Scientist: What is the target?

Colleague: It is a peptidase S24/S26A/S26B/S26C domain-containing protein from Actinomycetes, possibly just one domain of it. The binder is a nanobody.

Scientist: Here is the target sequence: MITAVRVTGDSMIPALRPGDWLLVRRGAAIRPGDVVVARRPHGLIVKRAFRLTDEGWWVESDNQRAPGRQDSWNFGAVPADDVVGRVVARYWPWPLRLFWRAR

And the starting nanobody: QVKLQESGGGLVQPGESLTLSCAVSVRISDLLPMGWYRQAPGKQREMVASINHAGRTGYLDSVKGRFTVSRDNTKNTVKLQMNSLKPEDTAIYYCNALRVSGYYFSFYWGQGTQVTVSS

The predicted pose of the binder on its target:
Amino acid sequence: MITAVRVTGDSMIPALRPGDWLLVRRGAAIRPGDVVVARRPHGLIVKRAFRLTDEGWWVESDNQRAPGRQDSWNFGAVPADDVVGRVVARYWPWPLRLFWRAR
Amino acid sequence: QVKLQESGGGLVQPGESLTLSCAVSVRISDLLPMGWYRQAPGKQREMVASINHAGRTGYLDSVKGRFTVSRDNTKNTVKLQMNSLKPEDTAIYYCNALRVSGYYFSFYWGQGTQVTVSS
């Protein structure tokens, strides 16, 4: 199922900016390099998945200089069940941008 | 499945105004961004104005302040108000929309409506 999610922080600049609207394919299989949406105790986050560990996906902010950023360096790996899905497109602002994968 | 039908094009003099309308065959609330593209003879199709489901708008720089896009979910229409028209605005104008359905998303295009601004 594809759902829409709005970016609210600056931790994914330059790939994603606050106010961007994303299409997320829920339940998608995740590969290294994917941008993902994950559950955290205080809400959803958008991060880049780097590697799968025994404890889940290690995720990182693209913008390591963002104030108040938190990623797996802060909270460890995200359990697989807490990975909501893969970002497949930014549909706002225009124009549409696809997040390609190698097949 | 989604039909978009443009109307309101025509021939006008420089400085005049036109309102384009796009009728949609499904509930417009089921669509994410909608907008207007144009294509002049011999040129690439370009985005003119867009509006998302939250009411945010975006415009091509050359039309900012002259064109206004709006979306009426109850009338299932998207409109483009074009003021202070210039010969450079002459093109076929296309309505476009993004729909998400389950695990898929698709773009839809109208047939286009001609706008001609005499030189």

What is the site like?

Colleague: It is largely hydrophobic, formed by strands and loops from near both ends of the target chain. Numbering runs sequentially along each chain, with no antibody scheme. All the complexes are modeled, so structures and binding outcomes alike are predictions rather than measurements.

Scientist: With the starting nanobody as the baseline, what does G102D in CDR3 do?

Colleague: It is expected to hurt. Aspartate adds charge and restricts a flexible backbone, but neither design has a reliable placement on the target, so contacts cannot tell us why.

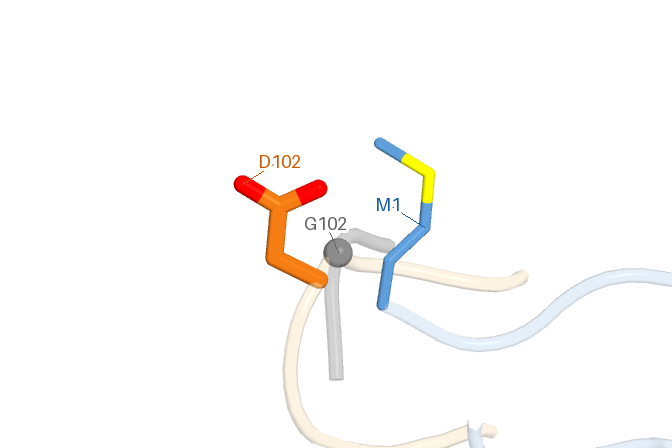
G102D near target Met1, with the old side chain in gray, the new one in orange and target residues in blue. Throughout, dashed lines are the polar contacts of just the one model drawn; the discussion ignores those that don't recur across predictions.

Scientist: What about L32V in CDR1, S50L in CDR2, and V100K and F105M in CDR3?

Colleague: Together they are expected to hurt. CDR3 gains a charge and loses an aromatic ring, but the pose stays uncertain and no single change can be blamed.

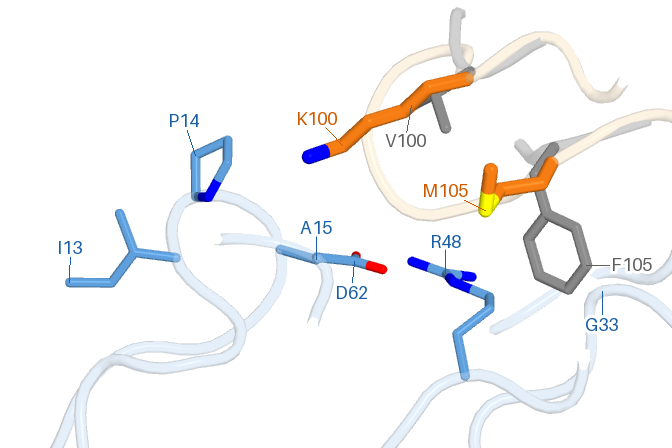
F105M and V100K, with the old binder overlaid on the new pose, near target Ile13, Pro14, Ala15, Gly33, Arg48 and Asp62.

Scientist: And N52I and R56V in CDR2, with Y103M and F107I in CDR3?

Colleague: No real difference is expected. Making these positions aliphatic still leaves the nanobody without a dependable pose, so the baseline stays.

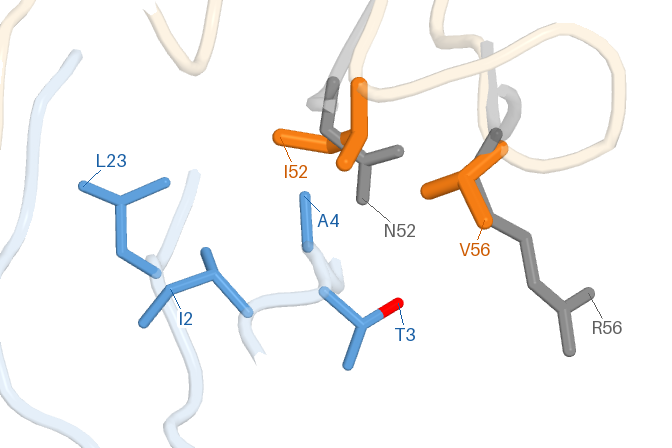
N52I and R56V, with the old binder overlaid on the new pose, near target Ile2, Thr3, Ala4 and Leu23.

Scientist: Suppose we combine I51R and N52D in CDR2 with L98M and Y103D in CDR3?

Colleague: That set is expected to hurt. It introduces several charges, one at a position usually buried in the nanobody fold, but with the placement unresolved the cause is open.

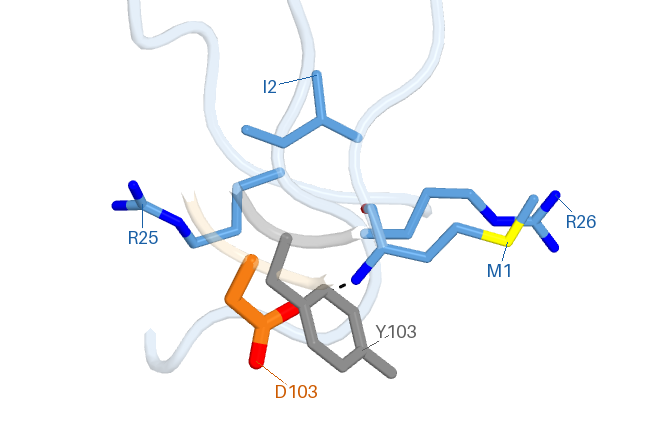
Y103D near target Met1, Ile2, Arg25 and Arg26.

Scientist: How does F107V in CDR3 fare alone?

Colleague: It is expected to help greatly, and becomes the baseline. The nanobody now settles into a defined pose, with its Val107 against target Trp94. Perhaps the smaller side chain leaves room for that tryptophan. Isoleucine here brought no such gain, though it came with other changes.

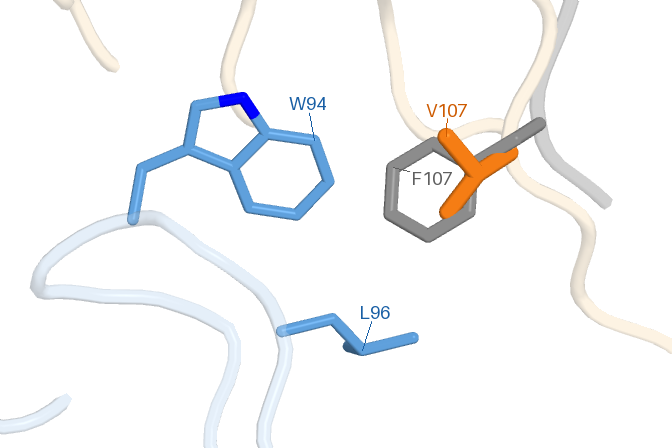
F107V beside target Trp94 and Leu96.

Scientist: What happens with L32Y in CDR1?

Colleague: It is expected to hurt badly. Binder Leu32 rests against target Tyr91, and tyrosine keeps that contact while also reaching target Leu23. Around target Trp94, binder Tyr37 gains a hydrogen bond and packing, but binder Asn96 loses its hydrogen bond and binder Leu98 its packing. The larger ring may shift the nanobody out of a better fit.

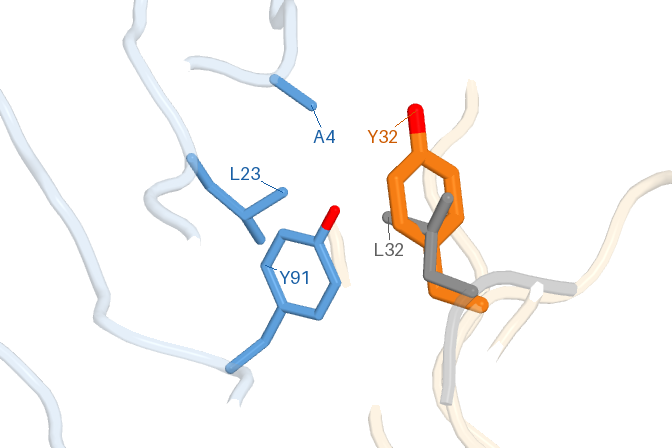
L32Y beside target Ala4, Leu23 and Tyr91.

Scientist: And L98I in CDR3?

Colleague: This is expected to hurt a great deal. The binder's Leu98 nestles against target Tyr91, Trp94 and Leu96, whereas with isoleucine the pose becomes uncertain. Isoleucine is the same size but branches closer to the backbone, which suggests that shape matters here.

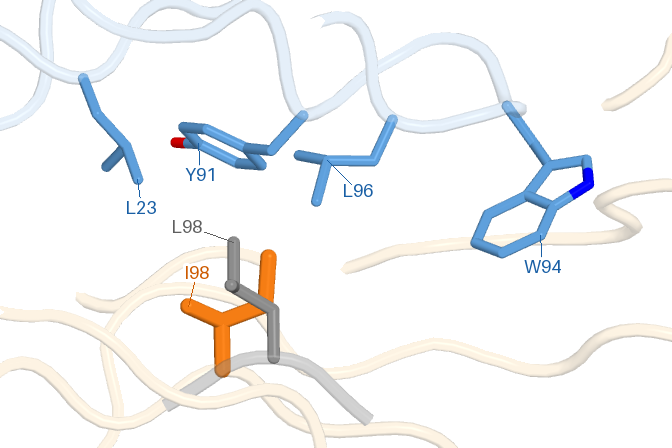
L98I with target Leu23, Tyr91, Trp94 and Leu96.

Scientist: What does Y104K in CDR3 do?

Colleague: It is expected to make little difference, and is not kept. Tyrosine and lysine each only graze target Ile2, so this side chain probably contributes little.

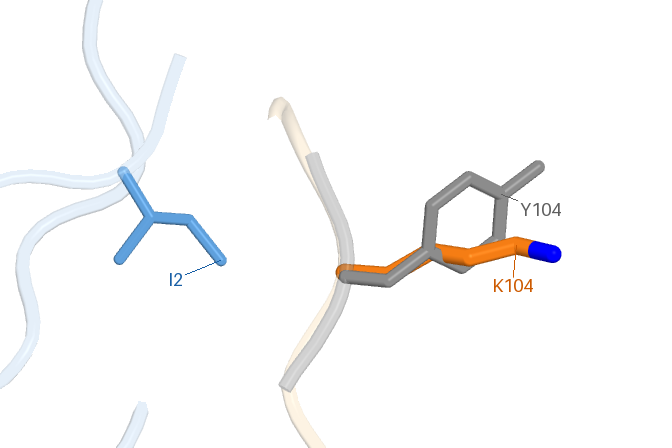
Y104K near target Ile2.

Scientist: How about I51L in CDR2?

Colleague: Predicted binding is about the same, so the baseline stands. Either residue just brushes target Trp92, and the swap preserves size and hydrophobicity.

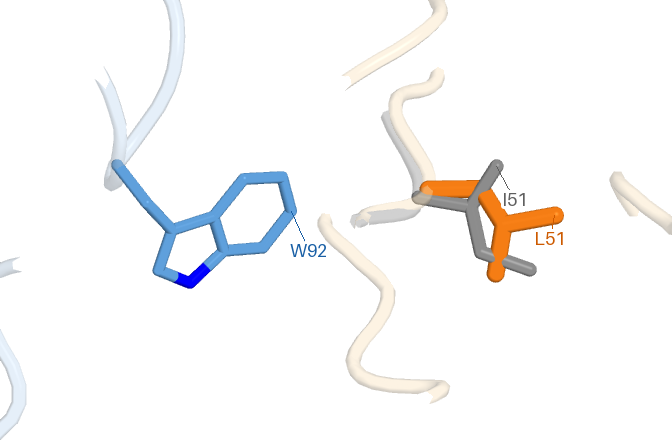
I51L near target Trp92.

Scientist: What comes of G58L in CDR2?

Colleague: It is expected to help, and joins Val107 in the baseline. Glycine hardly reaches target Trp92, while leucine lies against target Trp92, Pro93 and Trp94. Binder Tyr37 gains packing and a hydrogen bond with Trp94, as binder Met47 loses its packing there and binder Asn96 loses both. A similar exchange between Tyr37 and Asn96 accompanied L32Y, so the likelier benefit is leucine covering those nonpolar rings.

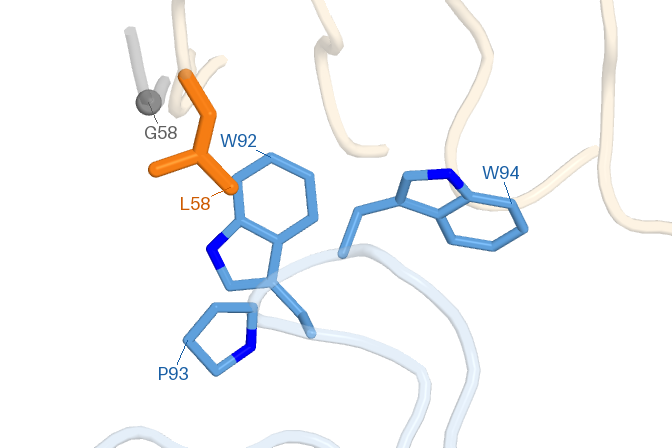
G58L beside target Trp92, Pro93 and Trp94.

Scientist: What about P33A and M34A in CDR1, S50N in CDR2 and Y103D in CDR3?

Colleague: The combination is expected to help, and all of it enters the baseline. Binder Pro33 touches target Tyr91, Trp92 and Trp94, while alanine keeps only Trp94. Position 34 has no lasting target contact either way, and Asn50 sits against Trp92 and Trp94 as serine does.

Binder Asp103 retains the backbone hydrogen bond to target Arg25 and adds a bond to the backbone of target Met1. Binder His53 also gains a hydrogen bond to target Tyr91. These polar contacts may account for the gain, but no change is isolated, and Y103D was also in an earlier set expected to hurt.

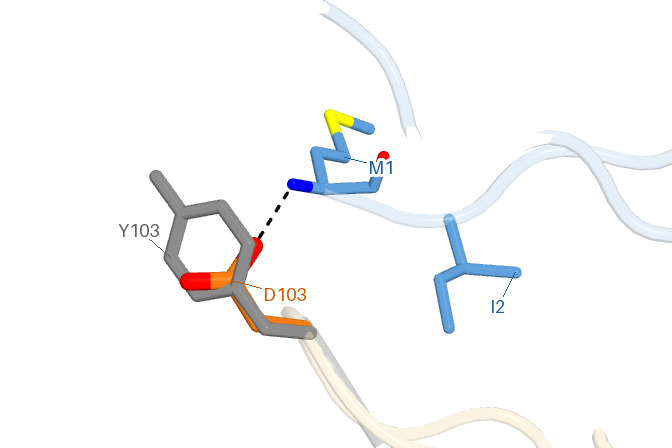
Y103D beside target Met1 and Ile2.

Scientist: What is the effect of H53N in CDR2?

Colleague: It is expected to hurt severely. Histidine lies against target Trp21 and Tyr91 and hydrogen-bonds to Tyr91. Asparagine keeps the bond but loses the packing, even though binder Ala54 now meets Trp21. The flat ring seems to offer something a hydrogen bond alone cannot.

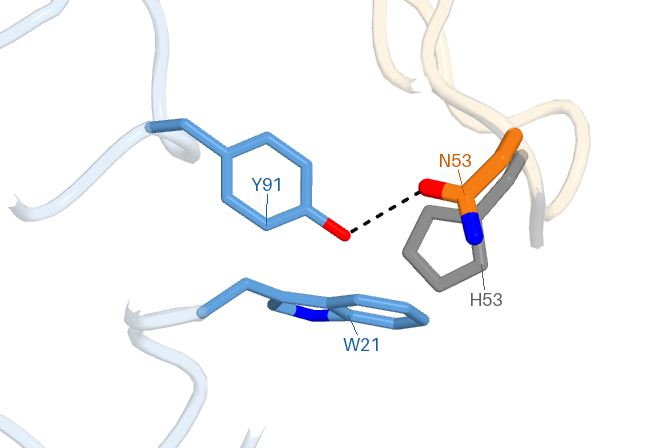
H53N beside target Trp21 and Tyr91.

Scientist: And N50Y and T57F in CDR2, with N96V and G102E in CDR3?

Colleague: As a group, they are expected to hurt. Binder Tyr50 keeps the contacts with target Trp92 and Trp94 and adds a hydrogen bond to Trp94, which binder Met47 also touches again. Binder positions 57 and 96 still only skim Trp92 and Trp94, respectively. Glu102 preserves glycine's backbone pairing with target Ile2, but binder Phe105 loses its contact with Ile2. That loss may outweigh the gains, though we cannot assign it to one change.

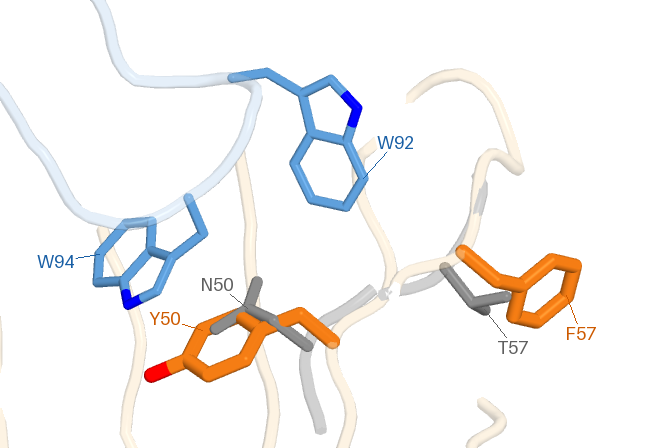
N50Y and T57F beside target Trp92 and Trp94.

Scientist: How does R56L in CDR2 compare?

Colleague: It is expected to be neutral, and is not carried forward. Arginine and leucine both lean on target Trp92, so the positive charge appears unnecessary.

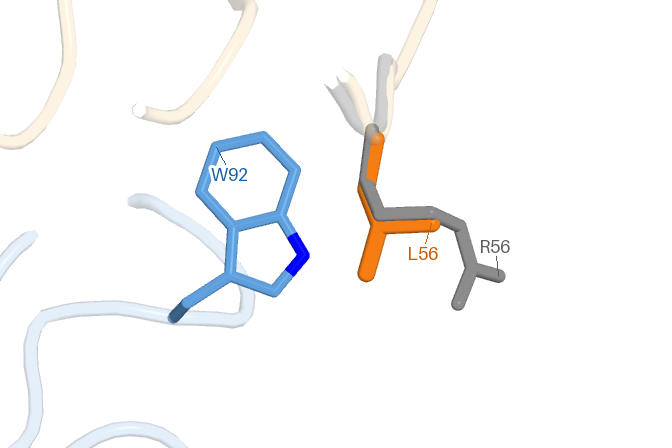
R56L beside target Trp92.

Scientist: What about S106A in CDR3?

Colleague: Little changes in predicted binding, and serine stays. Neither residue makes a persistent target contact, so removing the hydroxyl probably costs the interface nothing.

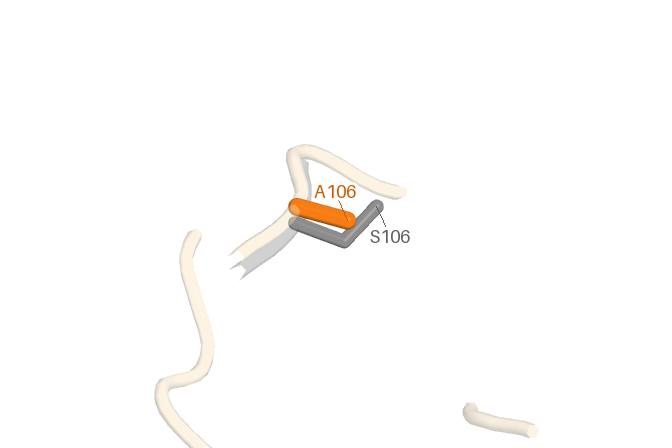
S106A, with no target residue close enough to be drawn.

Scientist: What does N52V in CDR2 do?

Colleague: It is expected to hurt sharply. Binder Asn52 sits against target Trp92, and with valine the nanobody no longer has a reliable pose. Asparagine may support the loop's shape in a way that branched, nonpolar valine cannot. The earlier isoleucine and aspartate tell us little, since they came in mixed sets on a baseline with an uncertain pose.

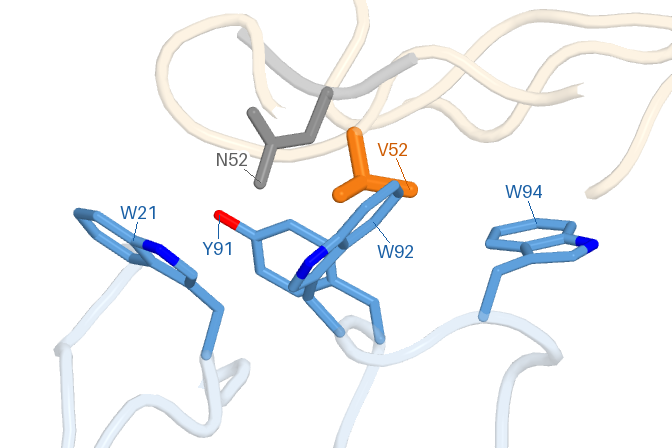
N52V, with the variant overlaid on the baseline's pose, near target Trp21, Tyr91, Trp92 and Trp94.

Scientist: And R56G in CDR2?

Colleague: No appreciable effect is expected, so arginine remains. Glycine gives up most of the contact with target Trp92. Taken with the leucine result, that suggests packing from this position adds little.

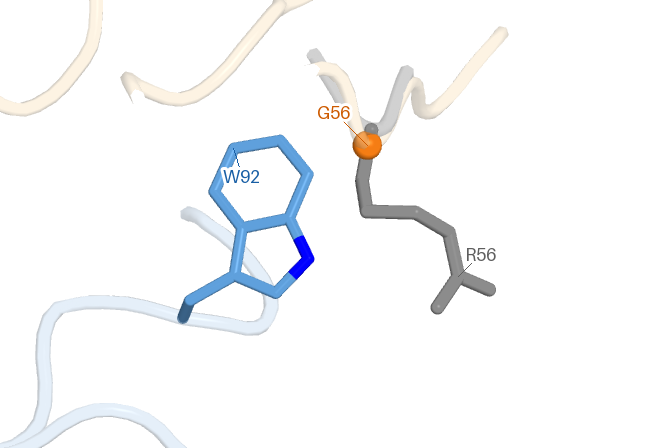
R56G near target Trp92.

Scientist: How does H53M in CDR2 fare?

Colleague: It is expected to hurt. Methionine holds no stable target contact, losing histidine's packing with target Trp21 and Tyr91 and its hydrogen bond to Tyr91. That again points to the ring, although the contacts do not explain why methionine is predicted to cost less than asparagine.

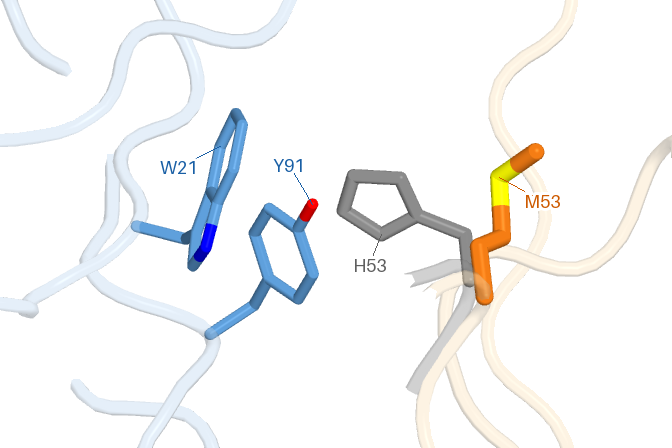
H53M near target Trp21 and Tyr91.

Scientist: Which design is best overall?

Colleague: The one carrying F107V, G58L, P33A, M34A, S50N and Y103D. It is predicted to bind far better than the start, with a confidently modeled interface.

Its sequence is: QVKLQESGGGLVQPGESLTLSCAVSVRISDLLAAGWYRQAPGKQREMVANINHAGRTLYLDSVKGRFTVSRDNTKNTVKLQMNSLKPEDTAIYYCNALRVSGDYFSVYWGQGTQVTVSS

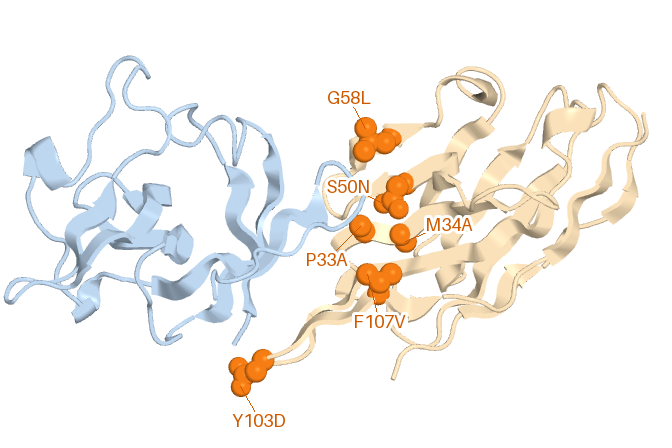
The whole final complex, with the target in pale blue, the binder in pale orange and side chains that differ from the start as orange spheres.

Scientist: So what does this target want from a binder?

Colleague: The predictions favor closely fitted side chains around the target's Tyr91, Trp92 and Trp94. On the binder, that means a compact valine at 107 against Trp94, leucine at 58 across Trp92 to Trp94, and leucines at 32 and 98 against Tyr91. They also favor Asn52 beside Trp92, and His53, which combines ring packing on Trp21 and Tyr91 with a hydrogen bond.

In the model, binder Ala33, Asn50 and framework Tyr37 complete the surroundings of Trp94. Binder Val100 and Phe105 cover the hydrophobic patch at target Ile2 and Leu23, while binder Gly102 and Asp103 hydrogen-bond to the start of the target chain. The evidence for these individual side chains is less direct. Binder positions 51, 56, 104 and 106 tolerate the changes tried.

The predictions argue against a bulky ring at 32, branching near the backbone at 52 or 98, and giving up the histidine ring at 53. At those positions, shape appears to matter more than simply adding hydrophobicity or contacts.